# Designing a minibinder against a Bosea AraC/XylS-type protein

The target is an HTH araC/xylS-type domain-containing protein from unclassified Bosea.

Target sequence: MPKPQKRDNTYYLDRLKRDHPKIHADYLAGKFLSALQAFEAAGLKKRRSRLQELKSAWQAASSAEKVEFLRWLKIAAGTPTVATSSPPIAIDGLLQPWAKARIREIVKAKCLTSADLMQELGFERHDTSLFRALARENRITPDLVIALDKWLVVHAGL

Starting binder: SSKFSIMSEKQRKEMEEFVRLEIKYLREKGLLKTEEDKIQLINDLAIFFPAEDVKKVVEKYLNQ

In silico complex, binder last:
Amino acid sequence: MPKPQKRDNTYYLDRLKRDHPKIHADYLAGKFLSALQAFEAAGLKKRRSRLQELKSAWQAASSAEKVEFLRWLKIAAGTPTVATSSPPIAIDGLLQPWAKARIREIVKAKCLTSADLMQELGFERHDTSLFRALARENRITPDLVIALDKWLVVHAGL
Amino acid sequence: SSKFSIMSEKQRKEMEEFVRLEIKYLREKGLLKTEEDKIQLINDLAIFFPAEDVKKVVEKYLNQ
Repeated sequence: MPKPQKRDNTYYLDRLKRDHPKIHADYLAGKFLSALQAFEAAGLKKRRSRLQELKSAWQAASSAEKVEFLRWLKIAAGTPTVATSSPPIAIDGLLQPWAKARIREIVKAKCLTSADLMQELGFERHDTSLFRALARENRITPDLVIALDKWLVVHAGL
Repeated sequence: SSKFSIMSEKQRKEMEEFVRLEIKYLREKGLLKTEEDKIQLINDLAIFFPAEDVKKVVEKYLNQ
């Protein structure tokens, strides 16, 4: 029949003294920057990442709050290159069928060879990784995905 | 009829090397066994090269 307990520094210090006496002695000797650091070393408290806090707040936010946050993020990030409303062009390095089709359309319209396309993307002309990804289920690097995403935005009007 | 420039000798050599290397790669992987595989290869290469030129080059290297 467990009950919730108030858990303040006194509670954790008592637990530290009882269950982890060496770490408690180190804390008293000033070997930690804070009591929290000693608790983390003993495994009594988990370190919460700022990313986890952001994800939790986002999940809890209303639709209106989410819209306002995205508007604020666009301003705070300056002039970001953000693909927020489009589906990703690749999943686990595999180009999606719609992205492949779009790349083929642009390549045909511009009469690009594989080497020409790779050079436009900032990659070596002899690199075959994109050709193989267009032809088959080959994975491409995250850097190539990023370059393709920007390239597709630049060519959206074609 | 085509208004495009005739492929330069450098461009043609680059295409031929690309096709040769891709055929070698596919044979090593066991991915070039059937007529359907040959047709698919030609169609894939036609993304980047004129289809008639690709077909001739592929047929050249497959007959070697």

Every structure and outcome here is a prediction, and none rests on measurement.

## Variant 1

Problem: Glu14, in the binder's first helix, forms a salt bridge with target Arg125. What does the shorter acid of Glu14Asp do?

Solution: The variant scores far below the parent, which is kept. No reliable binding mode emerges, suggesting that reach matters as well as charge.

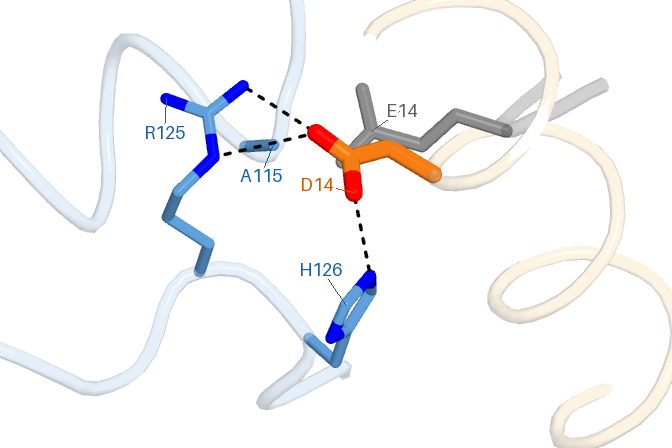
Glu14Asp near target Ala115, Arg125 and His126, with the old side chain gray, the new one orange and target residues blue. Each close-up shows one of several predicted models, with close polar atoms joined by dashes; the text counts only contacts that most of the models share.

## Variant 2

Problem: How does Glu14Lys, reversing the charge paired with target Arg125, fare?

Solution: Computed binding goes down. The binder's placement is uncertain, but lysine would plausibly turn attraction into repulsion.

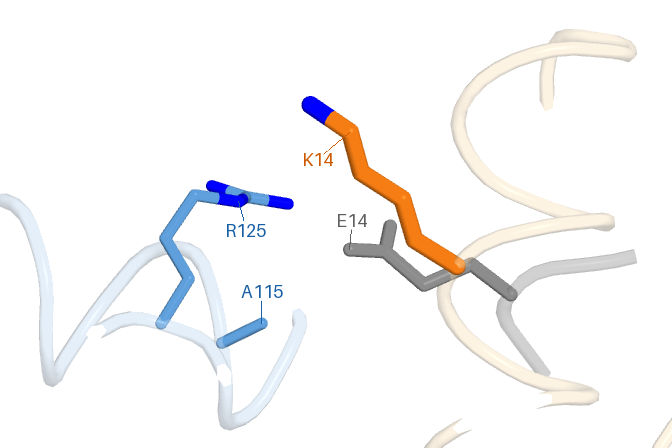
Glu14Lys with target Ala115 and Arg125.

## Variant 3

Problem: Binder Glu22, in the first helix, rests on target Phe131 and forms salt bridges with Arg132 and Arg136. What follows from Glu22Phe?

Solution: This is a much poorer predicted binder, with no settled position. Phenylalanine probably offers the arginines no polar partner.

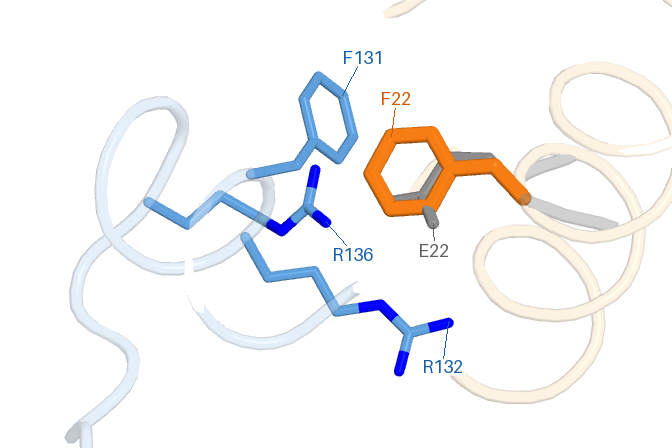
Glu22Phe overlaid on the parent's pose, with target Phe131, Arg132 and Arg136.

## Variant 4

Problem: Leu26, further along that binder helix, only grazes target Arg136. What does Leu26Tyr change?

Solution: Predicted affinity decreases sharply. The model finds no dependable complex, leaving the cause unclear.

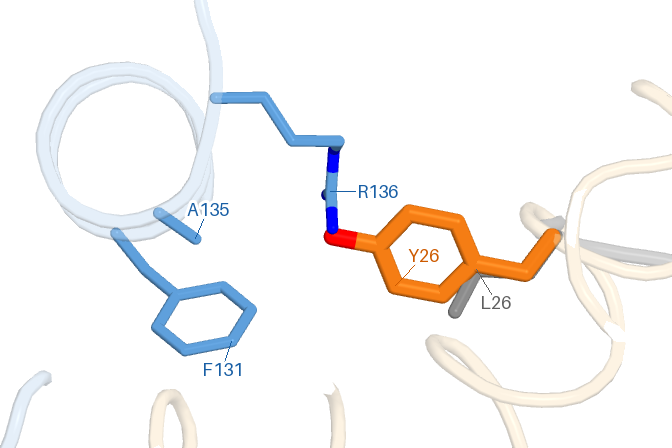
Leu26Tyr overlaid on the parent's pose, with target Phe131, Ala135 and Arg136.

## Variant 5

Problem: Binder Glu22 pairs with target Arg132 and Arg136. Phe48, in the binder's second helix, nestles against target Val107, Thr113, Ser114, Leu117, Phe131 and Leu134, while the next residue, Phe49, meets Thr113. How do Glu22Arg, Phe48Ile and Phe49Met fare together?

Solution: The variant is far less likely to bind, by the model, and its docking is unresolved. Charge repulsion and lost aromatic packing could both contribute.

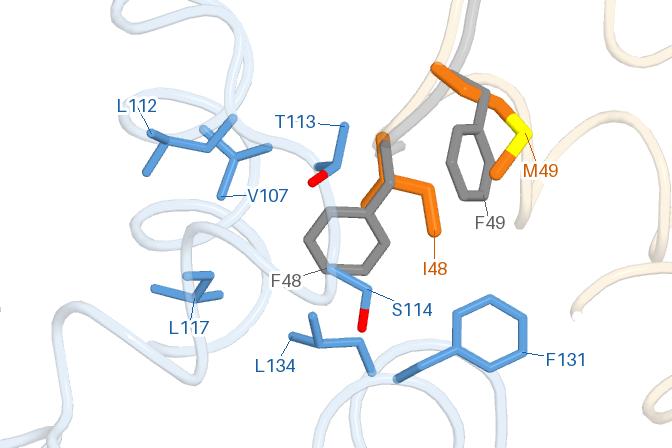
Phe48Ile and Phe49Met overlaid on the parent's pose, with target Val107, Thr113, Leu117, Phe131 and Leu134.

## Variant 6

Problem: Binder Phe49, in a loop, lies against target Thr113. What comes of adding a hydroxyl through Phe49Tyr?

Solution: Computed binding goes up greatly, and this variant becomes the parent. Tyr49 touches the same threonine, so the contacts do not explain the gain. A hydroxyl may simply suit this polar spot.

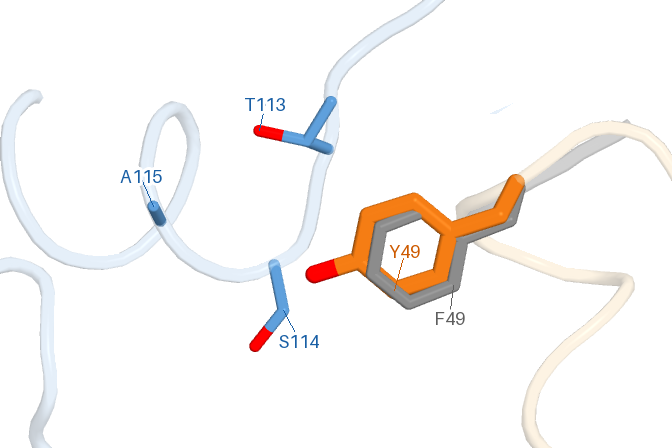
Phe49Tyr with target Thr113, Ser114 and Ala115.

## Variant 7

Problem: Binder Leu26 brushes target Arg136. How does Leu26Lys compare?

Solution: It scores far below the Tyr49 parent. Lys26 puts a positive charge near Arg136. That repulsion seemingly outweighs new contacts from binder Gln11 to target Thr113 and Asp116, and from binder Ile47 to target Leu134.

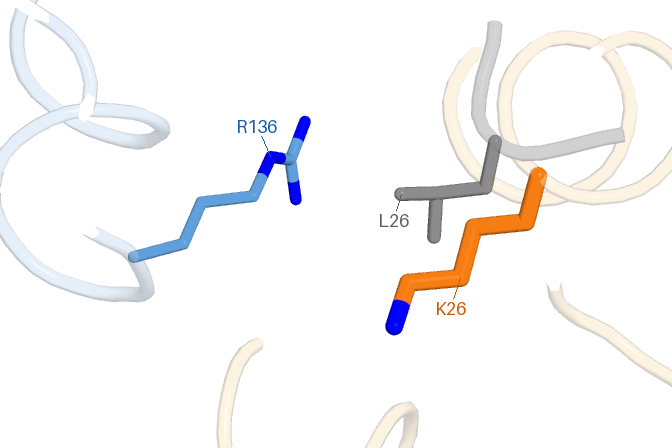
Leu26Lys with target Arg136.

## Variant 8

Problem: Binder Phe48 covers the target patch around Val107, Leu117, Phe131 and Leu134. What does Phe48Ile do alone?

Solution: Predicted affinity decreases steeply, and no convincing complex forms. The smaller, branched isoleucine probably cannot fill the ring's space.

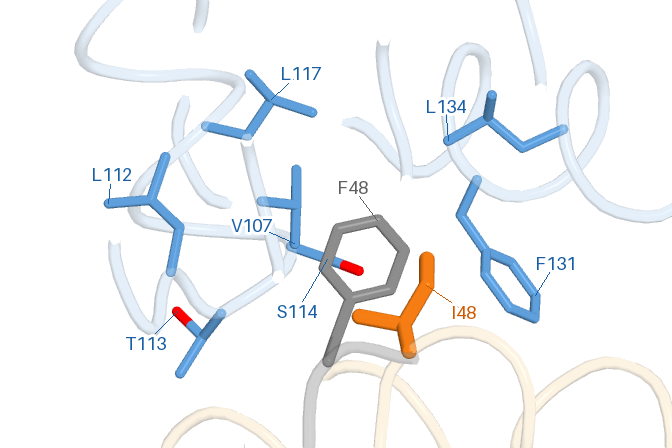
Phe48Ile with target Val107, Thr113, Ser114, Leu117, Phe131 and Leu134.

## Variant 9

Problem: Phe18, in the binder's first helix, sits against target Ser114, Thr128 and Phe131. What is the effect of Phe18Arg?

Solution: The result is a poorer predicted binder. Arg18 keeps the Thr128 contact and hydrogen-bonds to Ser114 and the Arg125 backbone. These bonds apparently fail to repay the lost packing on Phe131.

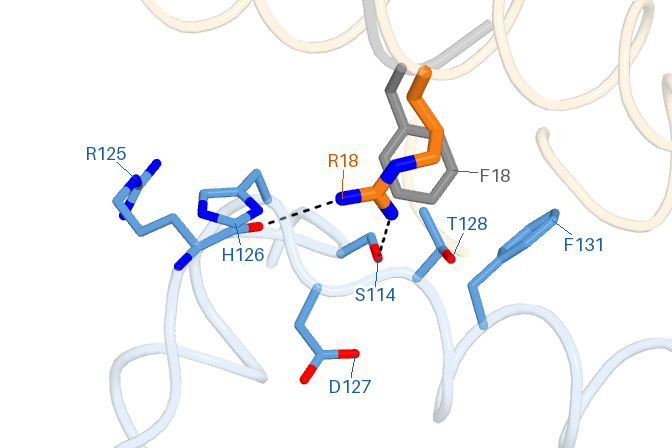
Phe18Arg with target Ser114, Arg125, Thr128 and Phe131.

## Variant 10

Problem: Binder Glu14 pairs with target Arg125, while Glu9 and Lys29, in the same helix, make no lasting target contact. What do Glu9Pro, Glu14Asp and Lys29Glu do together?

Solution: Computed binding goes down markedly. Asp14 retains the salt bridge and touches target Ala115, while the other two stay off the target. The shorter acid may pair less favorably, or proline may disturb the helix.

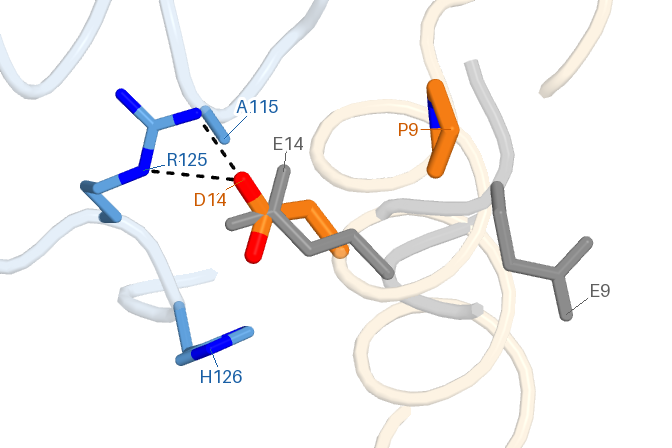
Glu14Asp and Glu9Pro, with target Ala115, Arg125 and His126.

## Variant 11

Problem: Glu14Met puts a long, neutral side chain in place of the acid paired with target Arg125. How does it fare?

Solution: By the model, the variant is much less likely to bind, and it lacks a trustworthy placement. Position 14 appears to need both length and negative charge.

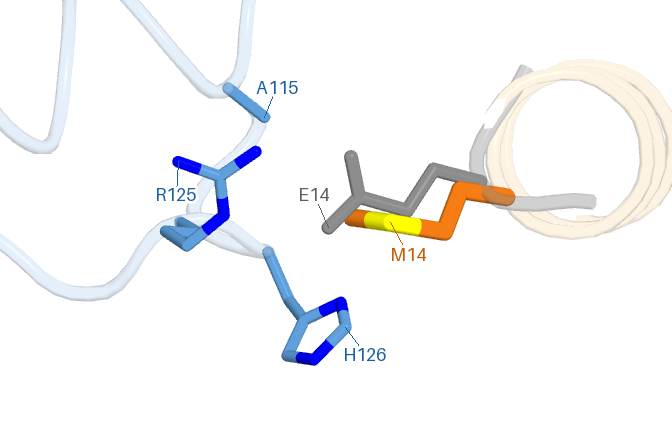
Glu14Met with target Ala115, Arg125 and His126.

## Variant 12

Problem: Binder Glu22 still contacts target Phe131, Arg132 and Arg136. What does Glu22Phe do with Tyr49 present?

Solution: It scores far below the parent, again without a clear binding mode. Tyr49 evidently cannot offset the loss of a polar group here.

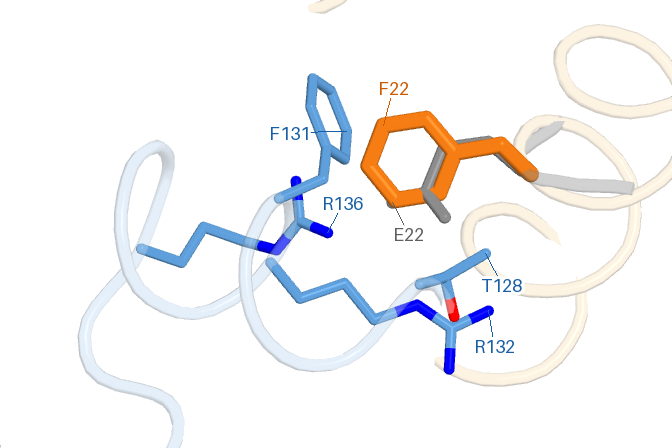
Glu22Phe overlaid on the parent's pose, with target Thr128, Phe131, Arg132 and Arg136.

## Variant 13

Problem: Binder Leu26 scarcely reaches target Arg136. What does Leu26Phe bring?

Solution: Predicted affinity is about unchanged, and the parent stays. Phe26 leans on Arg136, whose salt bridge switches from binder Glu22 to Asp44, while Glu22 gains contact with target Thr128. These changes may cancel out. They do not explain why the similar tyrosine fared so badly in the starting design.

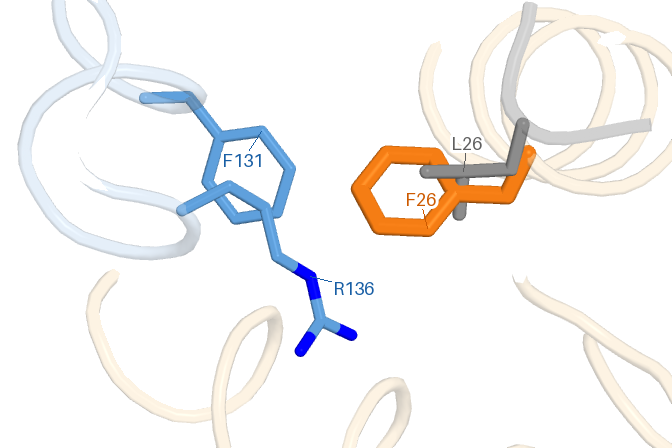
Leu26Phe with target Phe131 and Arg136.

## Variant 14

Problem: Binder Glu14 pairs with target Arg125, Glu22 with Arg132 and Arg136, and Tyr49 touches Thr113. What results from Glu14Asp, Glu22Asp and Tyr49Phe?

Solution: Computed binding goes down. Asp14 keeps Arg125 and hydrogen-bonds to target His126, but approaches the like-charged Asp116. Asp22 keeps Arg136 and loses Arg132, while Phe49 still meets Thr113. The binder shifts, gaining contacts along its first helix but separating its Phe48 from target Leu117. No single mutation can be blamed.

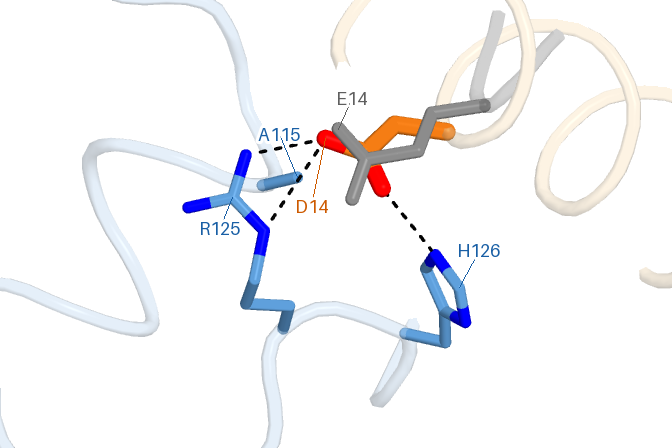
Glu14Asp with target Ala115, Arg125 and His126.

## Variant 15

Problem: In the binder's first helix, Gln11 skims target Thr113 and Asp116, Phe18 meets Ser114, Thr128 and Phe131, and Glu22 pairs with Arg132 and Arg136. How do Gln11Arg, Phe18Leu and Glu22Ile fare?

Solution: The combination is a far poorer predicted binder, and its position is uncertain. Losing a ring and two salt bridges together is a plausible cause.

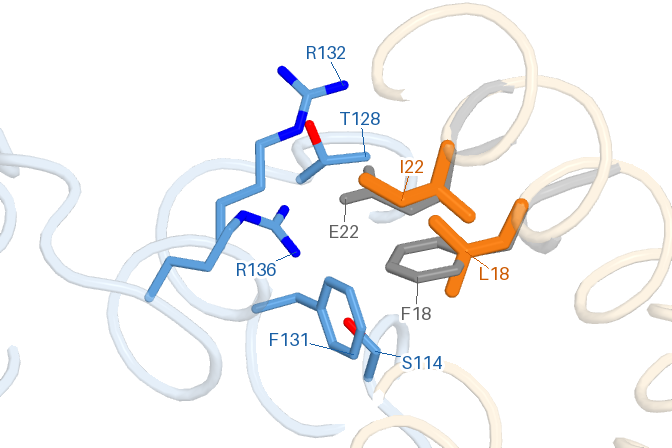
Phe18Leu and Glu22Ile overlaid on the parent's pose, with target Ser114, Thr128, Phe131, Arg132 and Arg136.

## Variant 16

Problem: Binder Leu26 makes only glancing contact with target Arg136. What does an acid do here, through Leu26Glu?

Solution: Predicted affinity decreases. Glu26 forms a salt bridge with Arg136, but binder Glu22 loses its own. The two acids seem to compete for one partner.

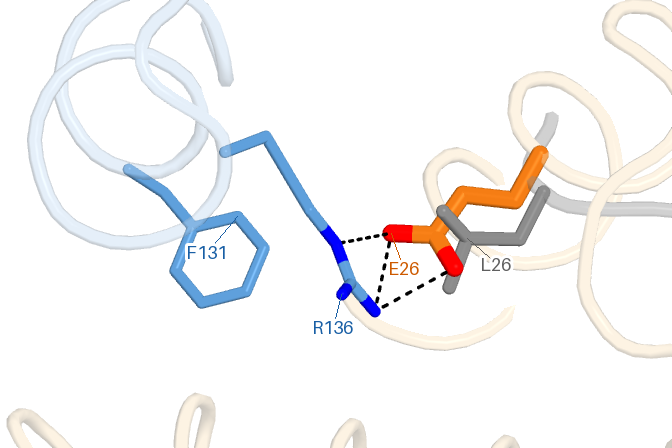
Leu26Glu with target Phe131 and Arg136.

## Variant 17

Problem: Asp44, in the binder's second helix, rests on target Phe131 and Ala135. What follows from Asp44Tyr?

Solution: The variant scores far below the parent. Tyr44 keeps both contacts and adds target Leu134, so lost packing is not the explanation. The ring may be too bulky, or the acid may matter near target Arg136.

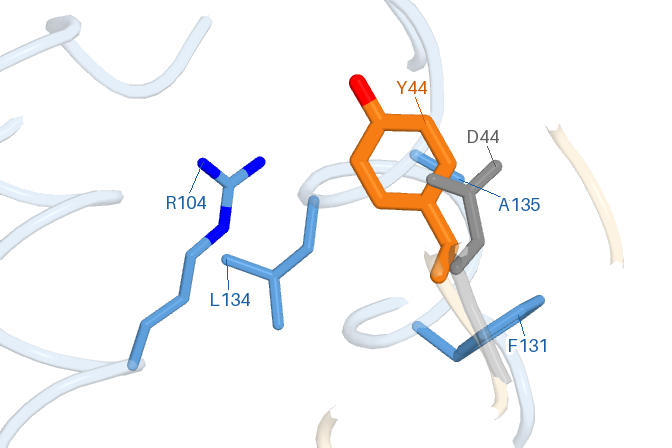
Asp44Tyr with target Arg104, Phe131, Leu134 and Ala135.

## Variant 18

Problem: Binder Ser5, in a loop, has no stable target contact. Glu22 meets target Phe131, Arg132 and Arg136, and Tyr25, a helical turn later, leans on Arg132. What do Ser5Lys, Glu22Tyr and Tyr25Glu do together?

Solution: Computed binding goes up, and this variant replaces the parent. Lys5 touches target Cys111. Tyr22 packs against Phe131 and hydrogen-bonds to Arg136, while Glu25 takes over the Arg132 salt bridge. Binder Lys10 gains contact with target Arg125, and Gln11 with Thr113 and Asp116, though binder Phe18 leaves Ser114. Unlike with Glu22Phe, both arginines keep polar partners, which may explain the gain, but no mutation is isolated.

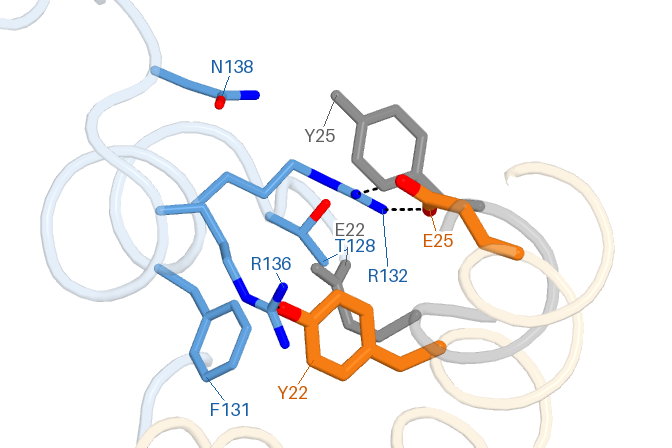
Glu22Tyr and Tyr25Glu with target Thr128, Phe131, Arg132 and Arg136.

## What the target wants

Variant 18 is the best overall, carrying Ser5Lys, Glu22Tyr, Tyr25Glu and Phe49Tyr. It scores far above the start and has a confidently predicted interface.

Final binder: SSKFKIMSEKQRKEMEEFVRLYIKELREKGLLKTEEDKIQLINDLAIFYPAEDVKKVVEKYLNQ

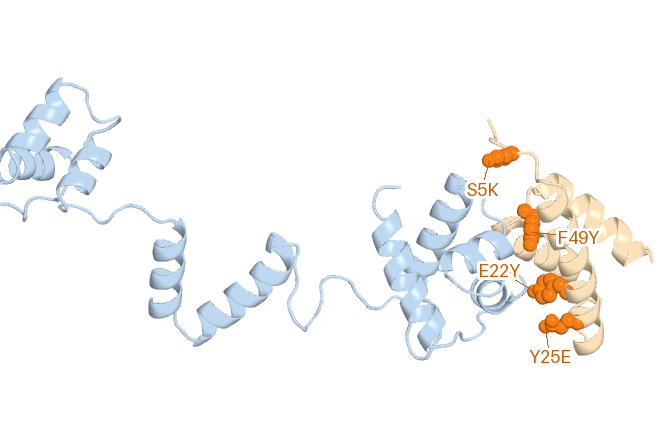
The final complex, with the target pale blue, the binder pale orange and side chains that differ from the start as orange spheres.

The predictions favor an aromatic center with polar edges. Binder Phe48 covers the target's Val107, Leu117, Phe131 and Leu134, supported by binder Phe18, Leu45 and Ile47. Tyrosine at binder position 49, beside target Thr113, is the only single mutation that improves predicted binding.

The target's arginines appear to need well-placed polar partners. The model favors binder Glu14 for Arg125, Glu25 for Arg132, and Tyr22 with Asp44 for Arg136, although positions 22 and 25 are supported only as part of a combination. At binder position 26, leucine and phenylalanine perform alike.

In the binder, the predictions argue against shortening, neutralizing or reversing Glu14, replacing the rings at 18 and 48, or putting a purely nonpolar residue at 22. They also disfavor tyrosine at 44, and tyrosine or either charge at 26. An added contact is not enough by itself, since several variants gain one and still score below their parent.